A cysteine, the only one in the chain, lies among the hydrophobic side chains of a helical face flanked by charged residues. This is the site on the target, an importin N-terminal domain-containing protein from the sponge Amphimedon queenslandica, and the binder is a 64-residue helical miniprotein. Every structure and every effect on binding here is computed, not measured.

Target sequence: MSVPWQPEPSALHQIVQLLKESQHSNNETQRTVHERLQTLNQFPDFNSYLAYVMVHLKSEDEPTRSVAGLILKNNVREYYLSFPDQVKSYVKEQCLSAIGDASALIRA

Starting binder: MEEEDDLYLFLLFIVYDFLEIEIKELKEAIESGDDDDKSSEEFEEEIKELIELKEKVKKILKSN

Computed backbone of the complex, before any changes:
């Protein structure tokens, strides 16, 4: 079995701060945050961080986790085949497990 | 409150989308005949399981 992916704390903190900043209504802040998030999409494990925030980081508020989920949703729809294999596995495993915990109906 | 409901919907959308993509990839693998790791029957059973899960997710999405 491969070693499970884990977030690096420094990178996680930066991503969480950007996700929080993305919730501001200020147009200049939103443009800057959007550009920084687009740059992060180029890093190989960015989508694993999004999945981690959405699924596991329960200490963060719901809006921040929801923004992570929205970005991940769009990235999966557009770029899933381009994800590195380890990122695909992590996203798939975490999202399927999270659905199973929330709804036994899906697991049946 | 029920912020978990919004996250649950995002999870369902994400799972629906990657299941659809995975099913397409498996069907293409069968047509190419290149994957020596699995037999045709194993691919078809995996596709069937993925389709069933995708349809369950779709039903939940429609009810919301």
């Amino acid at each position: 079995m491969s070693v499970p992916w884990q977030p690096e704390p420094s990178a996680l903190h930066q991503i969480v701060q950007l996700l929080k900043e993305s919730q501001h209504s200020n147009n200049e802040t939103q443009r800057t945050v959007h550009e920084r998030l687009q740059t992060l999409n180029q890093f190989p494990d960015f989508n694993s961080y999004l999945a981690y925030v959405m699924v596991h980081l329960k200490s963060e508020d719901e809006p921040t986790r929801s923004v992570a989920g929205l970005i991940l949703k769009n990235n999966v729809r557009e770029y899933y085949l381009s994800f590195p294999d380890q990122v695909k596995s992590y996203v798939k495993e975490q999202c399927l497990s999270a659905i199973g915990d929330a709804s036994a109906l899906i697991r049946a | 409150m029920e912020e978990e409901d919004d996250l649950y919907l995002f999870l369902l959308f994400i799972v629906y989308d990657f299941l659809e993509i995975e099913i397409k990839e498996l069907k293409e693998a069968i047509e190419s005949g290149d994957d020596d790791d699995k037999s045709s029957e194993e691919f078809e059973e995996e596709i069937k399981e993925l389709i069933e899960l995708k349809e369950k997710v779709k039903k939940i999405l429609k009810s919301n």

The binder's first helix lays Leu11, Ile14 and Val15 on a patch formed by the target's Met54, Leu72, Cys95 and Ile99. Its N-terminal end faces target Glu62 and Arg65, and its later turns reach target Tyr80 and Lys92. Edits are always to the binder, and each mutant is built on and compared with the template, the best design so far.

Following isoleucine in place of Leu7, threonine in place of Phe18 and methionine in place of Glu22, predicted binding is about unaltered. The binder adopts a different pose, with Thr18 and Met22 on target Val76. Glu22's hydrogen bond to target Tyr80 and salt bridge to Lys92 are gone, though the shift makes their worth hard to judge. The starting design remains the template.

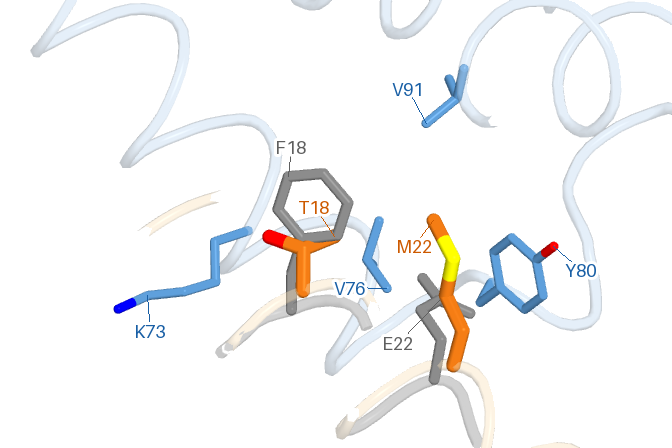
Thr18 and Met22 near target Val76 and Tyr80, with the old binder laid onto the new pose; old side chains are gray, new ones orange and target residues blue. Throughout, dashed lines are the polar contacts of just the one model drawn; the discussion ignores those that don't recur across predictions.

With arginine in place of Leu7 and methionine in place of Ile60, binding is presumably enhanced. Leu7 only rested against target Arg65 and Ser66. Arg7 does so too, but also forms a salt bridge with target Glu62 and a hydrogen bond to the backbone of Met54, which plausibly outweigh the like charge of Arg65. Met60 loses its predecessor's touch on target Ile106, so arginine is the likelier contributor. This mutant becomes the template.

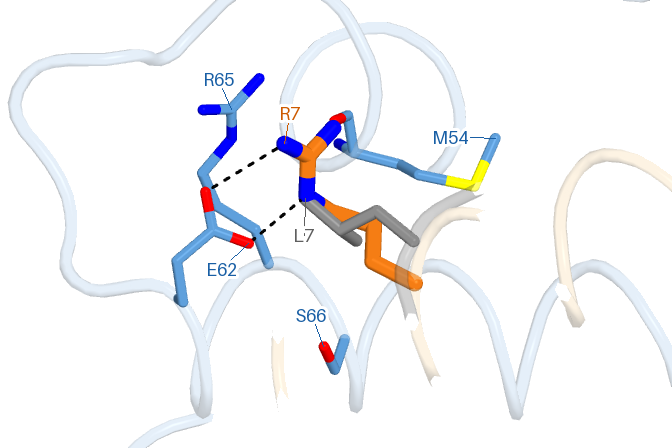
Arginine in place of Leu7, among target Met54, Glu62, Arg65 and Ser66.

Given histidine in place of Tyr8 and alanine in place of Glu22, the mutant is expected to fall far short of the template. It has no reliable pose. Tyr8 only grazed target Ile99, while Glu22 bonded to target Tyr80 and Lys92 in ways alanine cannot, but either edit could be responsible.

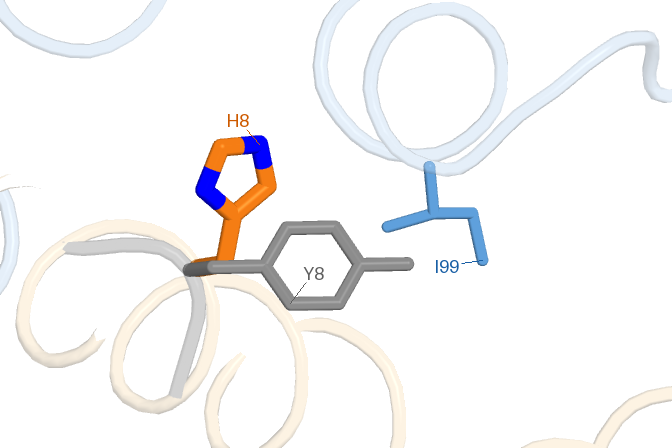
Histidine in place of Tyr8 near target Ile99, with the mutant laid onto the earlier design's pose.

In the modelled complex, aspartate in place of Glu4, alanine in place of Val15, glutamate in place of Asp17 and phenylalanine in place of Leu53 together reduce affinity sharply. The acidic swaps change little. Val15 sat against target Cys95 and Ile99, whereas alanine hardly reaches the surface and may leave a gap. Phe53, on the second helix, touches more of the target than leucine did, yet the binder's Glu22 loses its bond to target Tyr80.

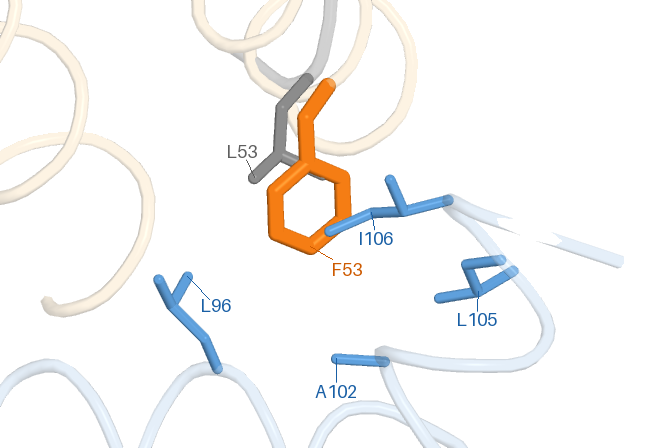
Phenylalanine in place of Leu53, with target Leu96, Ala102, Leu105 and Ile106.

Following lysine in place of Glu4 and isoleucine in place of Phe18, computed binding is essentially unchanged. Lys4 removes a like-charge pairing with target Glu62 but finds no steady partner. Ile18 stays on target Tyr80 and Lys92 and trades Leu96 for Val76, suggesting that an aromatic ring is optional here.

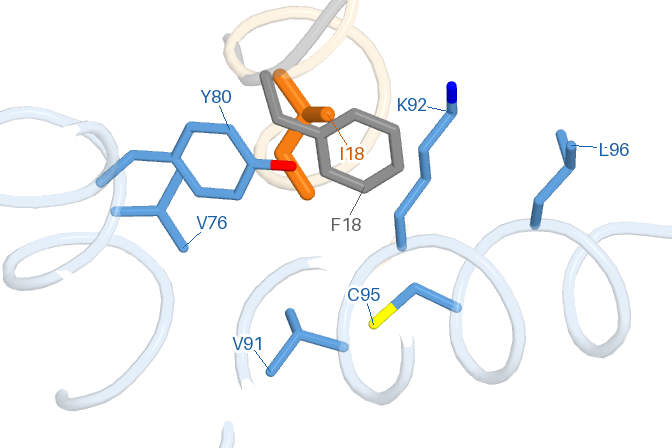
Isoleucine in place of Phe18, with target Val76, Tyr80, Lys92 and Leu96.

With proline in place of Glu3, isoleucine in place of Phe18 and glutamate in place of Leu53, binding is presumably maintained. Pro3, near the start of the helix where proline fits most easily, keeps the contacts with target Glu62, Pro63 and Ser66. Ile18 behaves as before, and Glu53 largely lets go of target Leu96 at no evident cost.

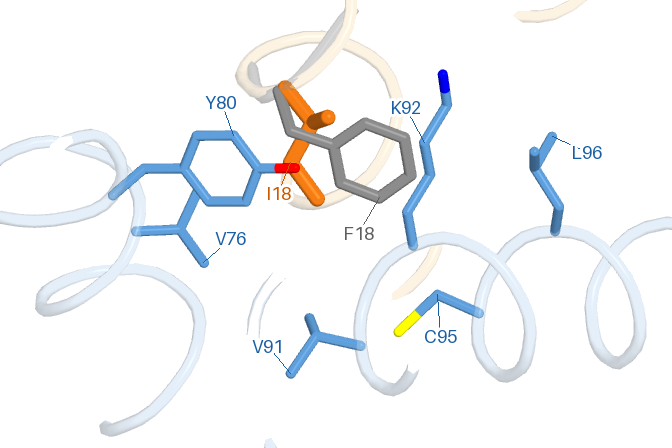
Isoleucine in place of Phe18, near target Val76, Tyr80 and Lys92.

Given lysine in place of Glu3, isoleucine in place of Phe18, threonine in place of Ser32 and valine in place of Lys56, the mutant is expected to roughly equal the template. Lys3 leaves the interface, Thr32 remains outside it, and Ile18 again meets target Val76. Val56 exchanges a hydrogen bond to the backbone of target Ile106 for packing against it and Leu105. None of these neutral sets is carried forward.

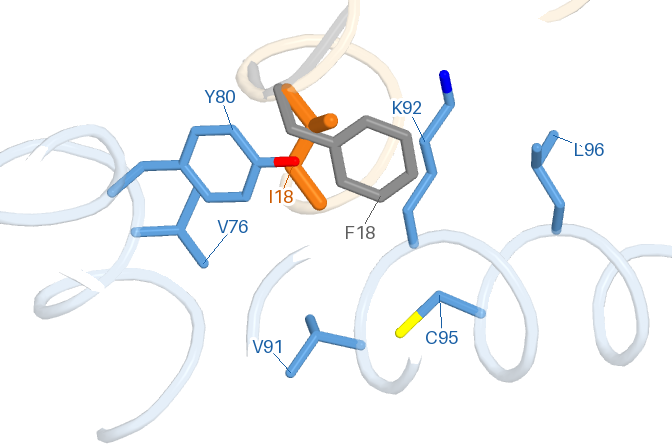
Isoleucine in place of Phe18, shown with target Tyr80, Val91 and Leu96.

For the complex, glutamine in place of Arg7 with leucine in place of Phe13 is predicted to be affinity-reducing. Leu13 lies against target Lys73 just as phenylalanine did. Gln7, shorter and uncharged, keeps target Arg65 and Ser66 but loses the salt bridge to Glu62 and the bond to Met54, the more likely cause.

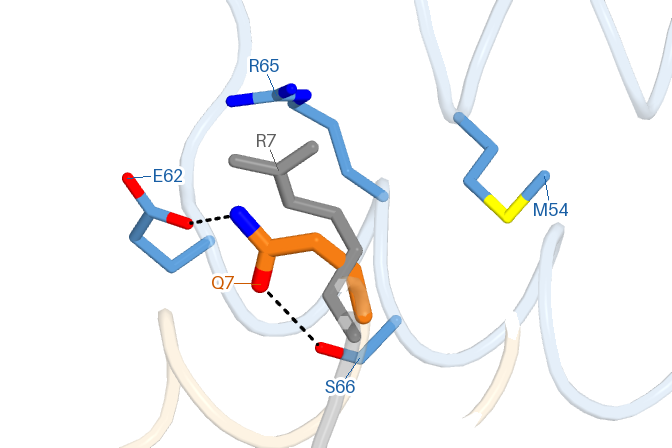
Glutamine in place of Arg7, with target Met54, Glu62, Arg65 and Ser66.

Following tyrosine in place of Leu11 and methionine in place of Phe13, modelled binding is reduced. Met13 preserves the contact with target Lys73. Leu11 nestled among target Met54, Cys95, Ala98 and Ile99, while Tyr11 gives up Cys95 and reaches Val55. Its ring and hydroxyl may be too large and polar for this hollow.

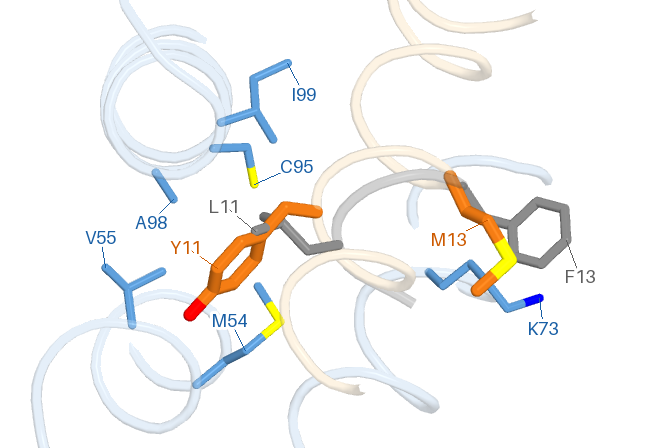
Tyrosine in place of Leu11 and methionine in place of Phe13, with target Met54, Val55, Lys73 and Cys95.

With serine in place of Glu2, isoleucine in place of Phe10, and alanine in place of both Glu52 and Lys59, binding is presumably enhanced. Only position 10 touches the target, and isoleucine meets the same Ser66, Gly69 and Leu70 as phenylalanine. The binder's Ile14 now reaches target Gly69, and its Tyr8 bonds to the backbone of target Ile99. A smaller side chain may let the helix settle closer, but the contacts single out no edit. All four enter the template.

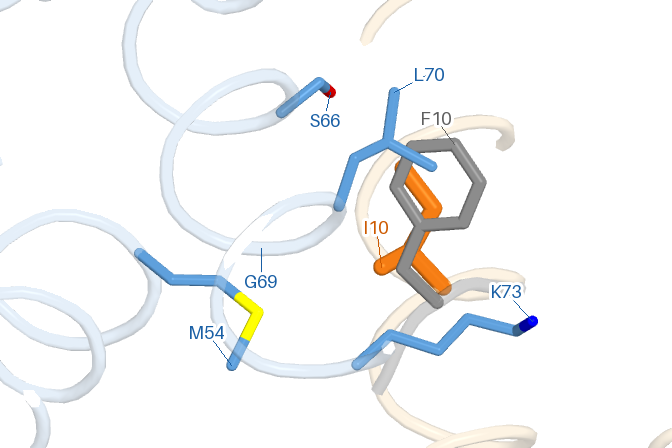
Isoleucine in place of Phe10, over target Ser66, Gly69 and Leu70.

Given methionine in place of Glu22 and phenylalanine in place of Leu53, the mutant is expected to fall short of the template. Met22 still touches target Lys92 but loses the salt bridge and the bond to Tyr80. Phe53 adds target Ile99 and Ala102 to leucine's contacts. The polar loss could explain the drop, although Met22 was tolerated in the earlier, different pose, and the ring may share the blame.

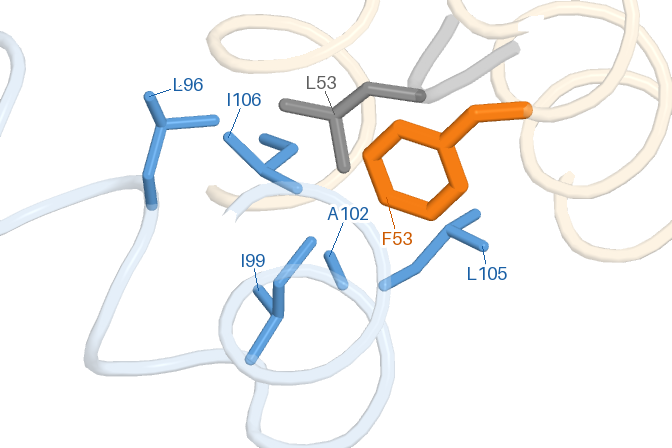
Phenylalanine in place of Leu53, near target Ile99, Ala102, Leu105 and Ile106.

In the complex, tyrosine in place of Arg7, leucine in place of Ile10, isoleucine in place of Leu12 and glutamine in place of Val15 are predicted to cut affinity severely. No dependable pose emerges. Positions 10 and 12 stay aliphatic, so suspicion falls on removing the charge that paired with target Glu62 and on putting an amide where valine met target Cys95 and Ile99.

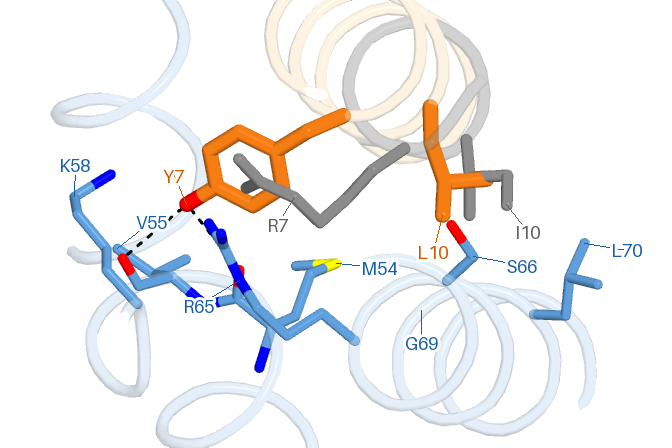
Tyrosine in place of Arg7 and leucine in place of Ile10, with target Met54, Arg65, Ser66 and Gly69.

Following asparagine in place of Arg7 and phenylalanine in place of Tyr8, predicted binding is reduced. Asn7 only brushes the target residues that arginine held. Phe8 spreads over target Ile99, Ala102 and Ser103, but the hydrogen bond from Tyr8 to the Ile99 backbone is lost. The extra packing apparently cannot replace the polar links.

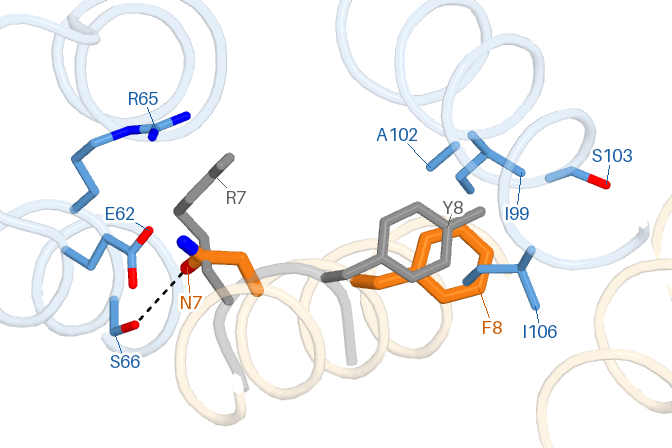
Asparagine in place of Arg7 and phenylalanine in place of Tyr8, with target Glu62, Arg65, Ile99 and Ala102.

With valine in place of Arg7 and methionine in place of Tyr8, binding is presumably reduced. Val7 reaches only target Arg65, and Met8 touches target Ile99 without bonding to it. Since both positions again change together, their shares of the loss are unknown.

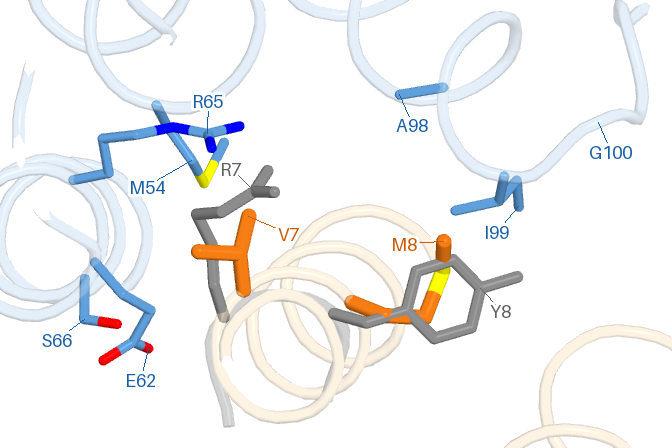
Valine in place of Arg7 and methionine in place of Tyr8, with target Glu62, Arg65 and Ile99.

Given glutamine in place of Phe13, alanine in place of Asp17 and leucine in place of Ile30, the mutant is expected to surpass the template. Gln13 keeps the packing against target Lys73 and adds a hydrogen bond, which phenylalanine, leucine and methionine could not offer. Ala17 mostly withdraws from target Arg77, and Leu30 makes no steady contact. The new bond is a plausible but unisolated cause, and all three edits join the template.

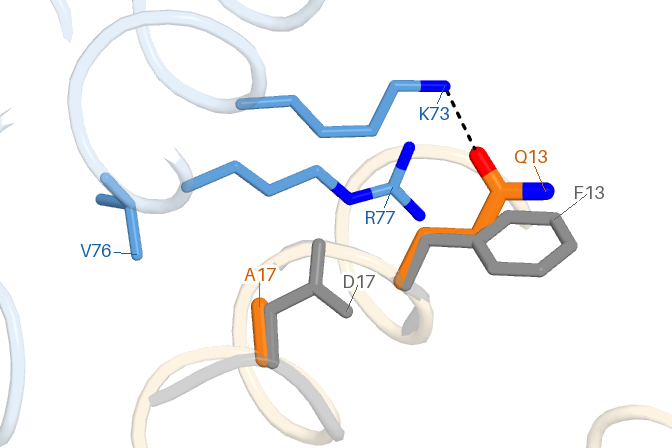
Glutamine in place of Phe13 and alanine in place of Asp17, facing target Lys73, Val76 and Arg77.

For the complex, leucine in place of Arg7 with isoleucine in place of Leu11 is computed to be affinity-reducing. Ile11 retains all of leucine's target neighbours. Leu7 touches target Met54 and Arg65 but can form neither the salt bridge nor the backbone bond, which points to position 7.

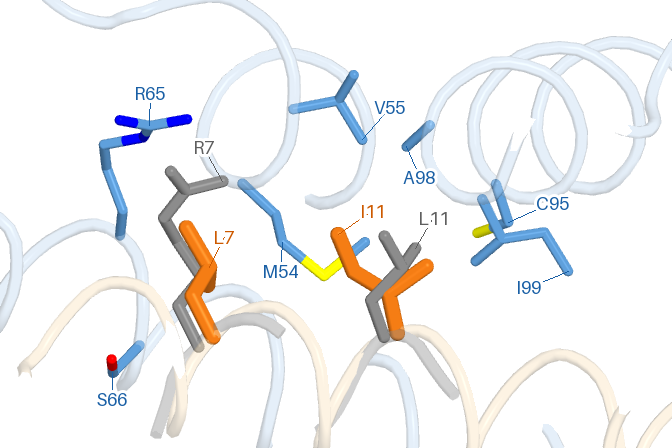
Leucine in place of Arg7 and isoleucine in place of Leu11, with target Met54, Arg65, Cys95 and Ile99.

Following proline in place of Glu3, lysine in place of Glu4 and isoleucine in place of Leu11, predicted binding is about unaltered, and the template stays. Pro3 and Lys4 both touch target Glu62, with no salt bridge from the lysine. Ile11 again fills leucine's place, and its tolerance here strengthens the case that losing Arg7 hurt the previous mutant.

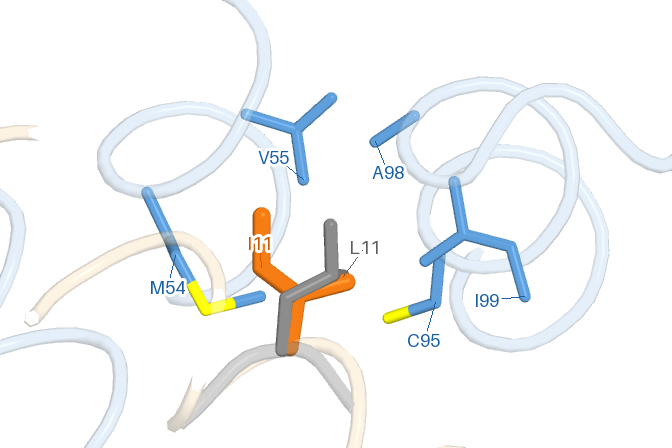
Isoleucine in place of Leu11, among target Met54, Cys95, Ala98 and Ile99.

With lysine in place of Arg7, alanine in place of Leu11, phenylalanine in place of Val15 and isoleucine in place of Glu49, binding is presumably much reduced. Lys7 keeps the positive charge near target Arg65 but bonds to neither Glu62 nor Met54, so charge alone seems insufficient. Ala11 touches only target Cys95, probably leaving the hollow underfilled. Phe15 moves off target Cys95 and Ile99 onto Leu96 and Ile106, and Ile49 stays clear of the interface.

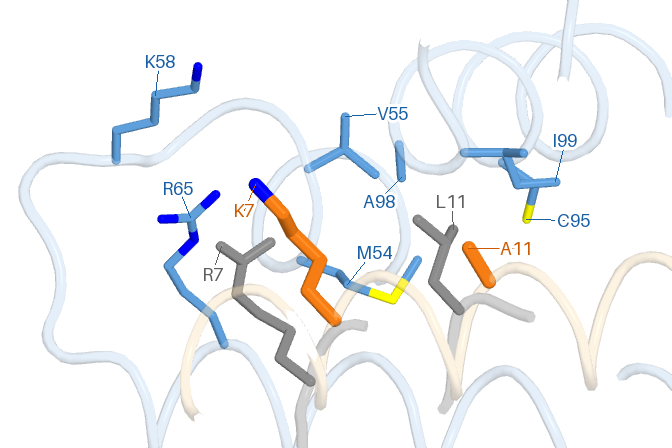
Lysine in place of Arg7 and alanine in place of Leu11, with target Met54, Arg65, Cys95 and Ile99.

Given glutamine in place of Asp6, aspartate in place of Arg7, phenylalanine in place of Leu11 and tryptophan in place of Ile14, the mutant is expected to fall far below the template. Its pose is uncertain, so explanations are tentative. Asp6 only skimmed target Ser66, but Asp7 would bring an acid toward target Glu62, and the two rings may overcrowd the patch around target Met54.

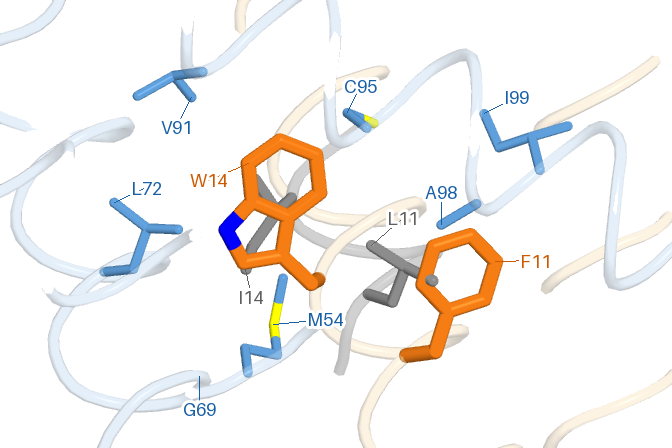
Phenylalanine in place of Leu11 and tryptophan in place of Ile14, with target Met54, Gly69, Leu72 and Cys95.

The best design overall is the template carrying Ser2, Arg7, Ile10, Gln13, Ala17, Leu30, Ala52, Ala59 and Met60. It is predicted to bind far better than the start, with a confidently modelled interface.

Final binder: MSEEDDRYLILLQIVYAFLEIEIKELKEALESGDDDDKSSEEFEEEIKELIALKEKVKAMLKSN

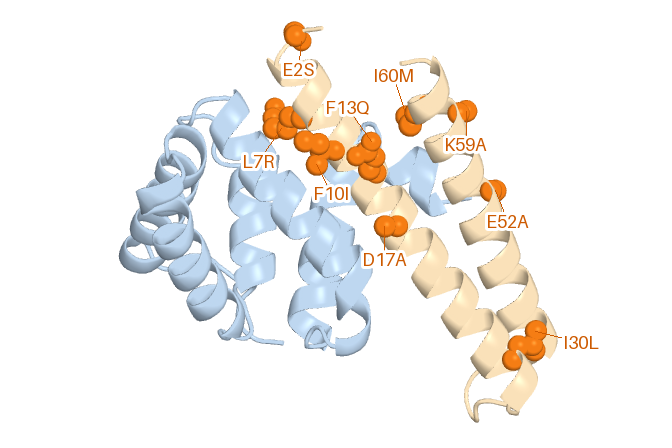
The final complex, with the target pale blue, the binder pale orange and side chains that differ from the start as orange spheres.

For this target, the predictions favor a helix with an aliphatic middle and polar anchors around it. Binder positions 11, 14 and 15 cover the patch of target Met54, Leu72, Cys95 and Ile99, with leucine or isoleucine at 11, isoleucine at 14 and valine at 15. Arginine is preferred at 7, where it reaches target Glu62 and the Met54 backbone, and every mutant that replaces it is predicted to bind less well. The best design also has isoleucine at 10 over target Gly69, tyrosine at 8 bonded to the Ile99 backbone, glutamine at 13 bonded to Lys73, and glutamate at 22 linking Tyr80 and Lys92, though none is tested alone. Position 18 accepts phenylalanine or isoleucine, and positions 3 and 4 are permissive. The predictions argue against rings or alanine at 11 and 15, a polar side chain at 15, and giving up the polar anchors for extra hydrophobic contact.